# Editing a nanobody against a Kyanoviridae DUF6817 protein

The target is a DUF6817 domain-containing protein from Kyanoviridae, and the sequence here may be just one domain of it.

Target sequence: MKSTNECIDYIYSMSSNIPHSNITLASHLFGTYSILKRMDAPEYVCLAGLFHSIYSTDEFNCELPVERETVKYYIGEMAEELVFLFCHFRSKDYTILKSENKDLMFINLANMIEHYSELKSDDLKEMIELYQCKLQSDV

The binder is a nanobody (VHH) that starts as: QVQLQESGGGLVQPGGSLRLSCAASGSIIRIDGNGWYRQAPGKQRELVAAIISEDEILYADSVKGRFTISRDNAKNTVYLQMNSLKPEDTAVYYCTAISEEYNRIYWGQGTQVTVSS

The predicted pose of the binder on its target:
């Protein structure tokens, strides 16, 4: 595994020039990481958040030439498995909400919070609140 | 695509009860979840209750034990039974419907609930 700073540098090197709403993909990915850190999520979850869009999604088809073994080398197998799984369920906010995978729910919660700071979408706000309520009630 | 209409709001004294109804119409879209949100004057809209699957219901801590969300699938209607009402429950109440397929939340127009002594 690489250090956190090396992982951040790698993400910026790959995604600084990719547009993402009013910012870059790199800024969105680091923002998601930062939110997860503030939530006191485990480091492997935070690193999964940092990389959560590294593979292409239906909404953002950037087709970055990234192999899974390269991502595993940076963040480890556990975090990489979450990234791969998240990309499979991208844009399926309600499906993730209904799952028993708390790590995926935390990653998507952070993702939505970061998007909301940019977009102020009412749908994002309400979905965020559902996630927060469910994650709080499981405590 | 989906039209939601709330009813049952009004003025009630503290300790009283109200039952809100929300009828969905014009929908050929599968509704996967339902909810109630409220917005008090000068405050942000907040979740009250949600049905997120057949077996999973969420409540805000402030209403647990006092409010009950339920759904009648045959009538395509969701309800909010509100008991032991407090002045703090005064708000506009909005019902919602969630489509997983379209990743959309649909909103009603709201109904006013006023709890006043």
């Amino acid at each position: 595994m690489k250090s956190t700073n090396e992982c951040i540098d790698y993400i910026y090197s790959m995604s600084s020039n990719i547009p993402h709403s009013n910012i870059t993909l790199a800024s969105h990915l680091f923002g998601t990481y930062s939110i997860l850190k503030r939530m006191d999520a485990p480091e492997y979850v935070c690193l999964a958040g940092l990389f959560h869009s590294i593979y292409s999604t239906d909404e953002f088809n950037c087709e970055l030439p990234v192999e899974r073994e390269t991502v595993k080398y940076y963040i480890g197998e556990m975090a990489e498995e979450l990234v791969f799984l998240f990309c499979h369920f991208r844009s399926k906010d309600y499906t993730i909400l209904k799952s028993e995978n708390k790590d995926l729910m935390f990653i998507n919660l952070a993702n939505m919070i970061e998007h909301y700071s940019e977009l102020k979408s009412d749908d994002l706000k309400e979905m965020i609140e559902l996630y927060q309520c469910k994650l709080q009630s499981d405590v | 695509q989906v039209q939601l209409q709330e009813s049952g709001g009004g003025l009630v004294q503290p300790g009283g009860s109200l039952r809100l109804s929300c009828a969905a119409s014009g929908s050929i879209i599968r509704i996967d979840g339902n909810g109630w949100y409220r917005q008090a004057p000068g405050k942000q809209r907040e979740l009250v209750a949600a049905i997120i699957s057949e077996d999973e219901i969420l409540y805000a801590d402030s209403v647990k034990g006092r409010f009950t969300i339920s759904r009648d699938n045959a009538k395509n209607t969701v309800y909010l039974q509100m008991n032991s009402l407090k002045p703090e429950d005064t708000a506009v109440y909005y019902c919602t419907a969630i489509s997983e397929e379209y990743n959309r939340i649909y909103w009603g127009q709201g109904t006013q609930v006023t709890v006043s002594s």

The site is mostly helical. It includes target Y94, L97 and K98 and a second stretch from K125 to S137, with S91 and D123 in loops. Both chains are numbered sequentially, without an antibody numbering scheme.

Every structure and binding outcome here is computed, not measured. Each variant is made from, and compared with, the best design so far, called the parent sequence.

## S53→T and N103→D

What do these modest edits in CDR2 and CDR3 do? Predicted binding is about the same, and the parent sequence stays.

Binder S53 only grazes target Y94, whereas T53 rests against K98. Binder D103 replaces the asparagine's hydrogen bond to target D93 with bonds to the backbone of D93 and Y94, but brings a negative charge close to D93. The gains and the repulsion may cancel.

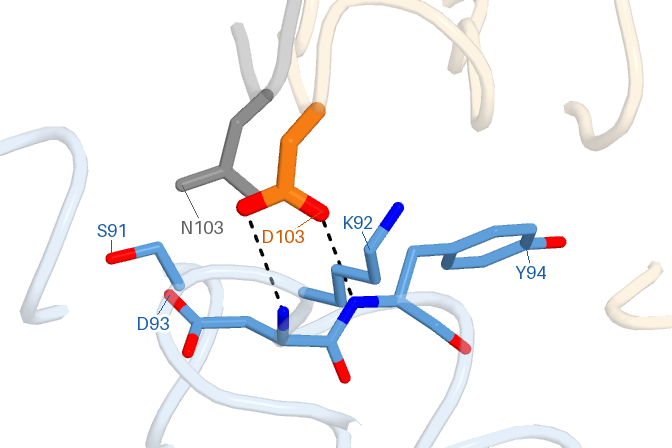
Binder N103→D beside target S91, K92, D93 and Y94, with the old side chain gray, the new one orange and the target's residues blue. Only one of the repeated predictions is pictured each time, with dashes for its possible hydrogen bonds; the text follows the consensus of the predictions, so the two can differ.

## I52→W and L58→W

How do two tryptophans fare in CDR2? They are predicted to impair binding severely.

In the parent sequence, I52 lies against target Y94, L97 and K134, and L58 against C133 and K134. The variant has no reliable placement, perhaps because the large rings do not fit.

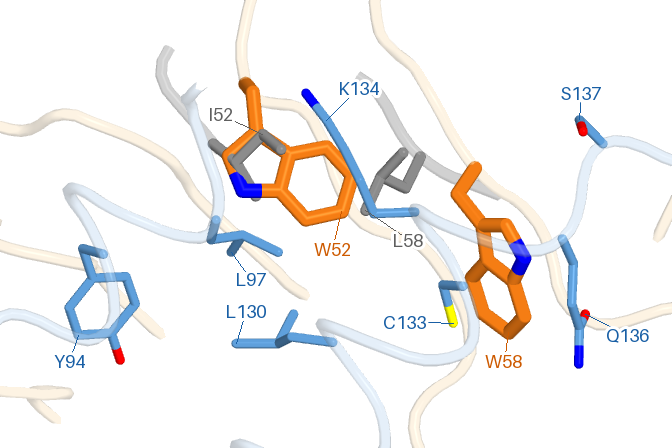
Binder I52→W and L58→W near target Y94, L97, C133 and K134.

## L58→F, Y59→L and I105→V

What follows from resizing three largely nonpolar side chains? The variant is expected to be a much weaker binder.

Beforehand, binder L58 contacts target C133 and K134, Y59 skims C133, and I105 meets E126 and M127. Phenylalanine may crowd the helix while valine leaves a gap, but no dependable model of the complex emerges to confirm either.

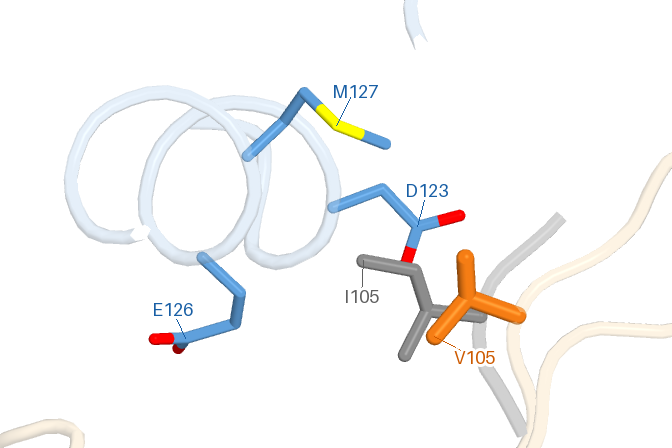
Binder I105→V, laid onto the parent's pose, with target D123, E126 and M127.

## I51→Y, L58→M and I98→L

How does a flexible methionine do alongside edits at binder positions 51 and 98? The combination is computed to be unfavorable.

Position 51 stays at the margin of target Y94, and L98 touches that ring as I98 does. Binder M58 adds target L130 to C133 and K134, while the unedited I52 loses target L97. That loss may matter, though the contacts single out no edit.

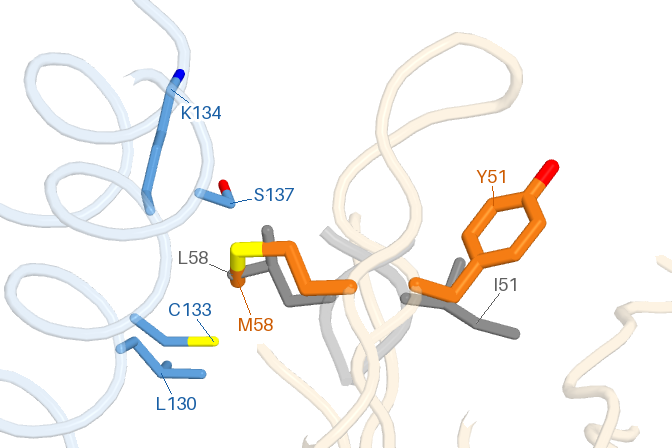
Binder L58→M and I51→Y with target L130, C133, K134 and S137.

## I98→R and I105→D

What if two CDR3 isoleucines become charged? This is predicted to destabilize the complex greatly, leaving no trustworthy pose.

Binder I98 normally sits against target Y94, and I105 against E126 and M127. Both edits put charge where there is nonpolar packing, and D105 would probably be repelled by target E126.

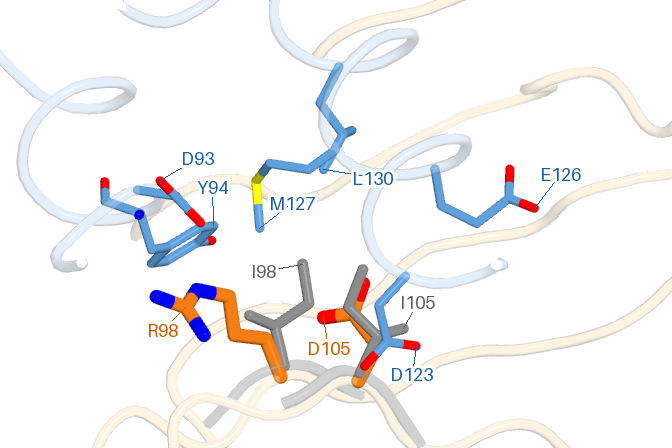
Binder I98→R and I105→D, laid onto the parent's pose, near target Y94, D123, E126 and M127.

## I52→L, Y59→I and I105→W

What comes of a CDR3 tryptophan with two aliphatic edits in CDR2? The set is predicted to improve binding, and all three edits enter the parent sequence.

Binder W105 keeps the isoleucine's contacts with target E126 and M127 and extends to D123 and L130. Binder L52 holds target Y94 and L97 but gives up K134, and position 59 stays peripheral. Elsewhere, binder L58 gains target L130, and N103 loses its hydrogen bond to D93. The broad indole ring is a plausible source of the gain, though it is not tested alone.

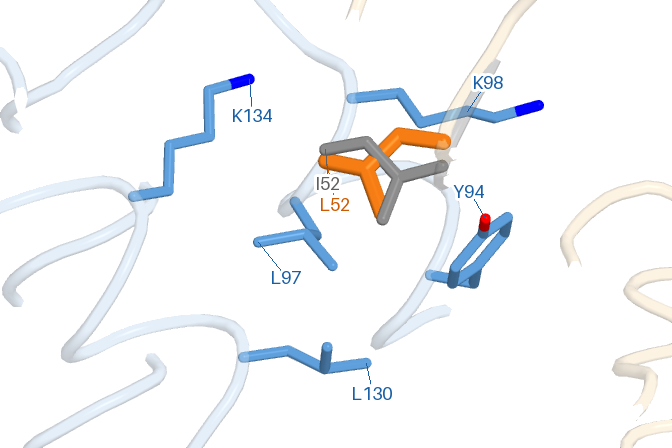
Binder I52→L among target Y94, L97, K98, L130 and K134.

## A50→I and L58→F

How does the interface respond to extra bulk at these CDR2 positions? The computed effect is strongly unfavorable, with no convincing bound arrangement.

Binder A50 just reaches target L130, and L58 already fits against L130, C133 and K134. Larger side chains may hold the nanobody away from this helix.

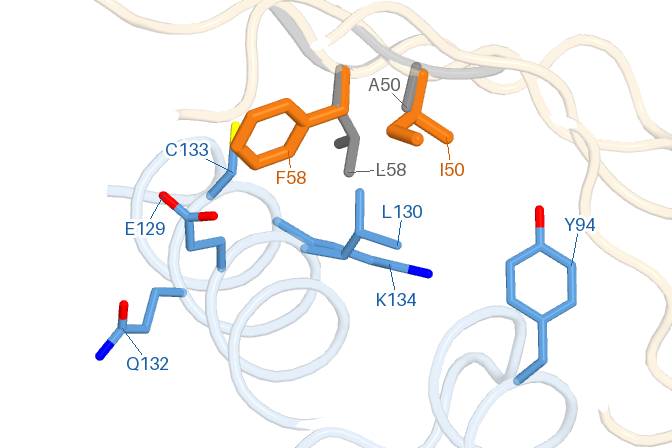
Binder A50→I and L58→F, laid onto the parent's pose, near target Y94, L130, C133 and K134.

## L58→M and I98→R

What happens when these two earlier edits are paired? A far weaker binder is expected, and its position on the target is uncertain.

The edits affect binder L58's packing around target L130 and I98's against Y94. An earlier M58 variant still docks, whereas neither R98 variant does so reliably, making arginine the likelier cause.

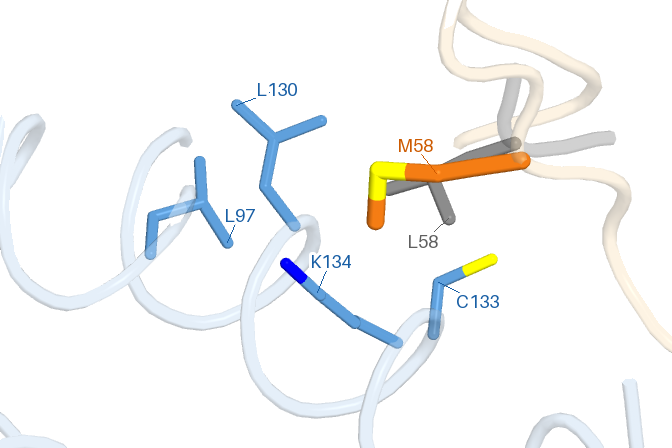
Binder L58→M with target L97, L130, C133 and K134.

## G33→H and N103→S

What does a histidine in CDR1 do alongside a serine in CDR3? Together they are predicted to impair binding sharply.

Binder G33 and N103 have only glancing contact with target Y94 and S91, respectively, and the variant yields no reliable pose. A rigid ring may fit poorly in glycine's place, but the contacts do not explain the result.

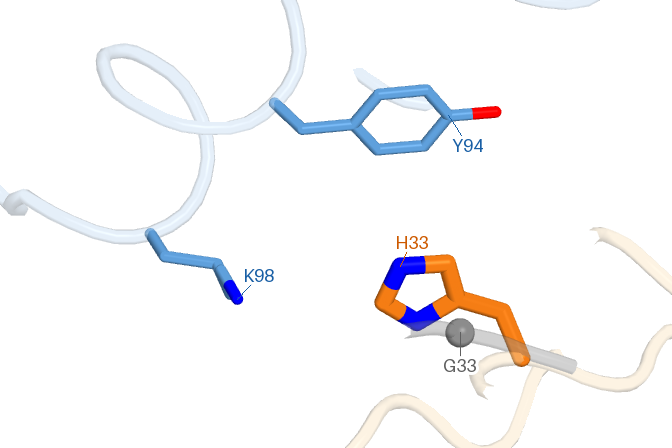
Binder G33→H beside target Y94 and K98.

## I51→L and E100→Y

How does trading a CDR3 acid for a ring work out, with leucine at position 51? The pair is predicted to destabilize the complex badly, and no clear pose remains.

Binder I51 hardly meets the target, but E100 lies against Y94, hydrogen-bonds to T95 and forms a salt bridge with K98. Tyrosine is bulkier and uncharged, so it probably suits this polar spot less well.

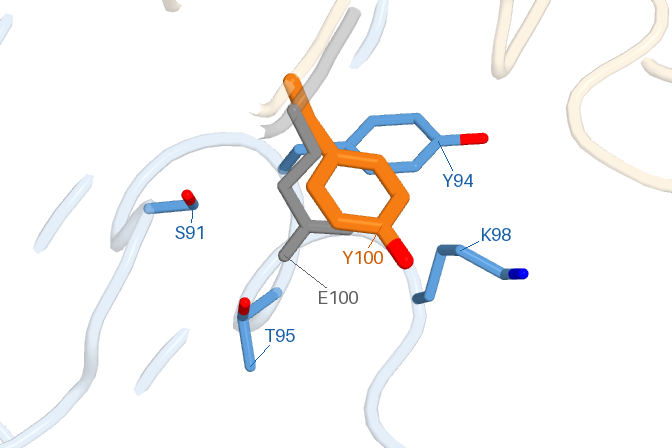
Binder E100→Y with target S91, Y94, T95 and K98.

## G33→M and E100→D

What about methionine at binder position 33 and a shorter acid at 100? This variant is expected to be a stronger binder and becomes the parent sequence.

M33 lies against target Y94, which glycine scarcely reaches. Its flexible chain may settle where histidine cannot. D100 keeps target Y94 and the T95 hydrogen bond but lacks the K98 salt bridge. Binder D32 and S53 gain hydrogen bonds to Y94 as L52 loses its own, and L58 leaves target C133. The benefit belongs to the pair of edits.

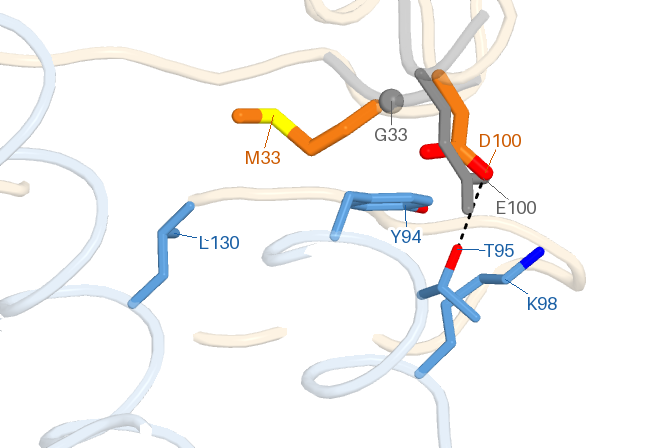
Binder G33→M and E100→D with target Y94, T95, K98 and L130.

## S53→T, D100→E and W105→I

What results from restoring two starting residues and adding threonine? The edits are computed to be unfavorable.

Binder T53 exchanges serine's hydrogen bonds to target Y94 for contact with K98. E100 regains the K98 salt bridge but drops the T95 hydrogen bond. I105 touches target D123 and E126 without reaching M127 or L130, and this lost nonpolar coverage may outweigh the gains.

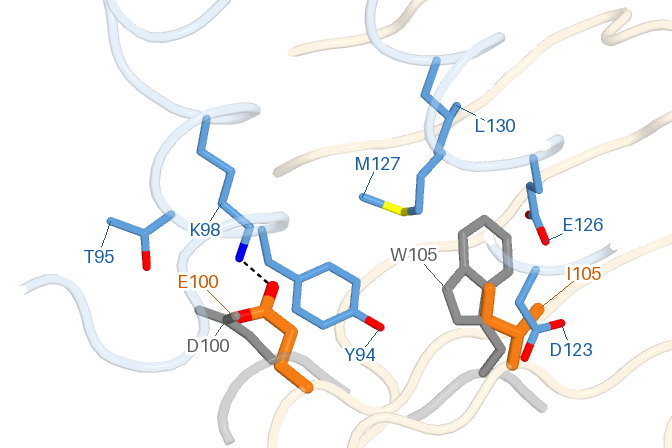
Binder W105→I and D100→E near target T95, K98, E126, M127 and L130.

## M33→G and W105→I

And if binder positions 33 and 105 revert together? That is predicted to impair binding greatly.

G33 loses methionine's packing against target Y94. I105 now touches Y94, abandoning the patch of D123, E126, M127 and L130. Binder L47 also loses its backbone hydrogen bond to target E129. New contacts, including a salt bridge from binder D100 to target K98, apparently cannot replace the two large side chains.

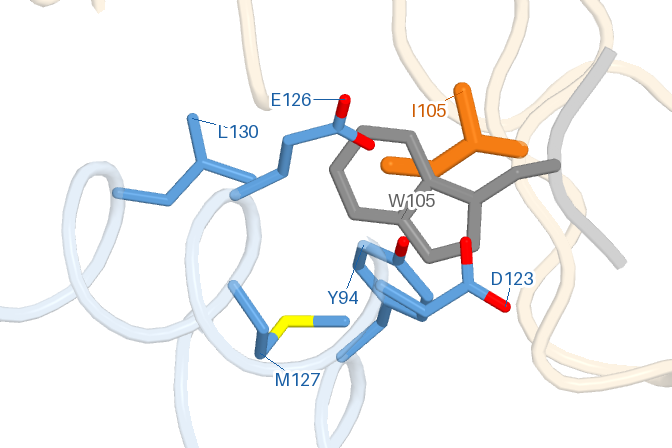
Binder W105→I with target Y94, D123, E126, M127 and L130.

## D32→N and E56→R

What if one binder acid is neutralized and another reversed in charge? The result is computed to be highly unfavorable.

In the parent sequence, D32 makes a backbone hydrogen bond to target Y94, and E56 a salt bridge with K134. The variant docks differently, with N32 brushing target N5 and R56 brushing D9 and S13. Repulsion between R56 and target K134 could disfavor the original pose.

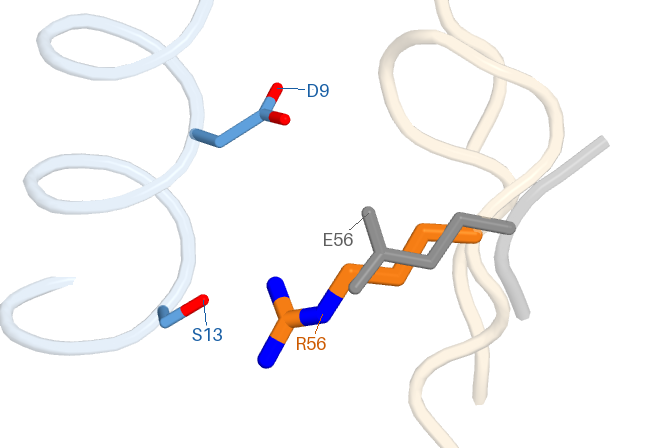
Binder E56→R near target D9 and S13, with the old binder laid onto the new pose.

## S53→Y, L58→R and I98→L

How do tyrosine and arginine in CDR2 fare with leucine in CDR3? The expectation is a much weaker binder, with no well-defined pose.

Tyrosine may be too large to keep binder S53's hydrogen bonds to target Y94. Arginine brings positive charge to where binder L58 meets target L130 and the positive K134. Binder I98 makes only faint contacts in this parent, so its part is unclear.

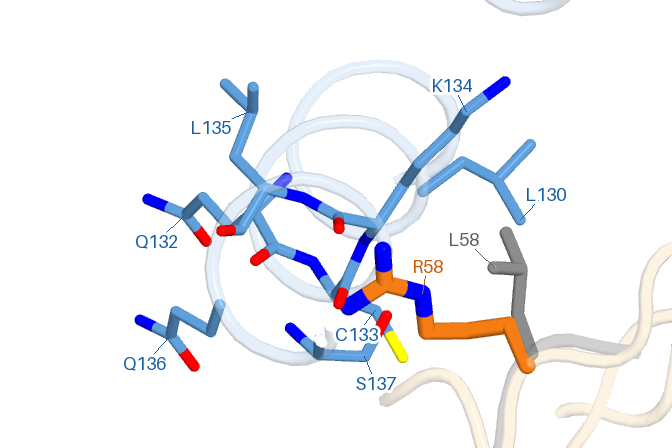
Binder L58→R, laid onto the parent's pose, near target L130, C133, K134 and S137.

## D32→Y and E56→Q

What happens when both of these acids become neutral? The edits are predicted to destabilize the complex severely.

The pose shifts, and neither new residue keeps a steady contact, where binder D32 had target Y94 and E56 had K134. Binder M33 and D100 also lose Y94. Glutamine cannot form the salt bridge, which may contribute, but positions 32 and 56 are only ever edited together.

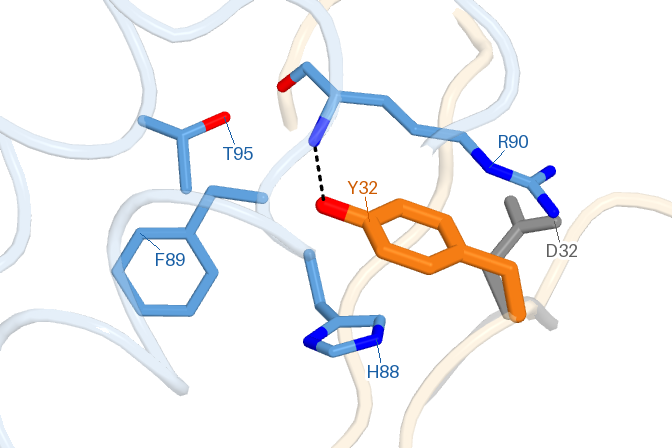
Binder D32→Y near target H88, F89, R90 and T95, with the old binder laid onto the new pose.

## I28→D and L52→I

What does an acid at binder position 28 do when isoleucine returns to 52? The pair is predicted to stabilize the complex, and both edits are carried forward.

Position 28 has no steady target contact before or after, and position 52 touches target L97 either way. The differences lie elsewhere: binder M33 extends to target L97 and K98, and D100 gains a salt bridge with K98, while D32 and S53 lose backbone hydrogen bonds to Y94. The loops may be resettling, since the edited residues' own contacts do not explain the gain.

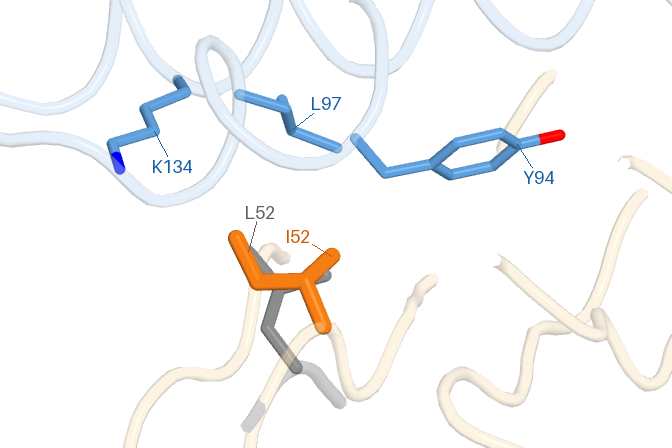
Binder L52→I with target Y94, L97 and K134.

## I59→Y and W105→L

How does leucine do at binder position 105, with tyrosine back at 59? This is predicted to impair binding by a wide margin.

Either residue at 59 merely skims target C133. Binder W105 hydrogen-bonds to target Y94 and covers D123, E126, M127 and L130, whereas L105 keeps only E126. Binder Q44 and R45 also lose contacts with target K125, and L58 with L130. Removing the indole is the likelier cause.

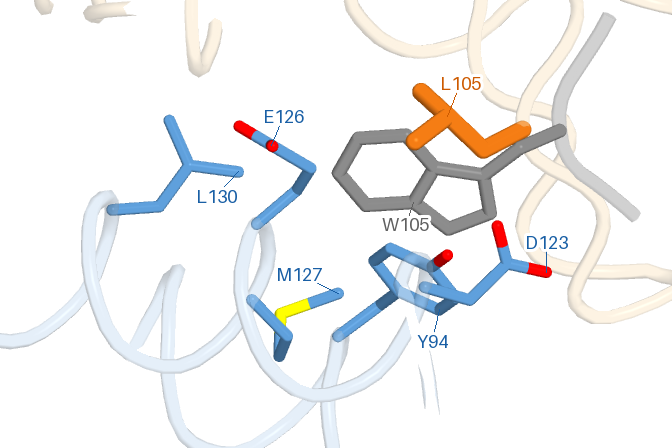
Binder W105→L with target Y94, D123, E126, M127 and L130.

## The resulting design and what the target favors

The best design comes from the I28→D and L52→I variant and is expected to be a far stronger binder than the start. It carries I28→D, G33→M, Y59→I, E100→D and I105→W, with position 52 back at its original isoleucine.

Final sequence: QVQLQESGGGLVQPGGSLRLSCAASGSDIRIDMNGWYRQAPGKQRELVAAIISEDEILIADSVKGRFTISRDNAKNTVYLQMNSLKPEDTAVYYCTAISDEYNRWYWGQGTQVTVSS

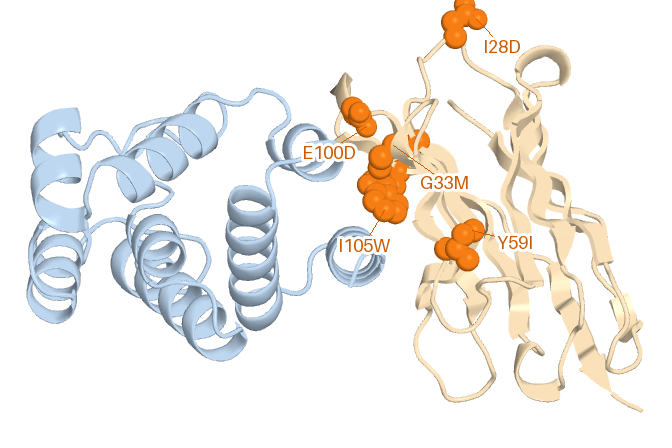
The whole final complex, with the target pale blue, the binder pale orange and side chains that differ from the start as orange spheres.

Because every variant combines edits, preferences at single positions are inferences. The predictions favor tryptophan at binder position 105, spread over target D123, E126, M127 and L130, and flexible methionine at 33, against target Y94, L97 and K98. Medium-sized aliphatic residues complete the packing: binder I52 on target L97, L58 on L130 and K134, and I98 on Y94.

Around this core, the predictions favor acids facing the target's lysines, with binder E56 at K134 and D100 at K98. Binder N103 hydrogen-bonds to target Y94. The unedited framework also carries the modelled interface, with binder Y37, Q44, R45, L47 and W107 lining the target from D123 to C133.

The predictions weigh against large rings at binder positions 52 and 58, charge at 58, 98 or 105, a smaller side chain in place of W105, and loss of the acids at 56 and 100. They favor added bulk only where its shape suits the target's surface.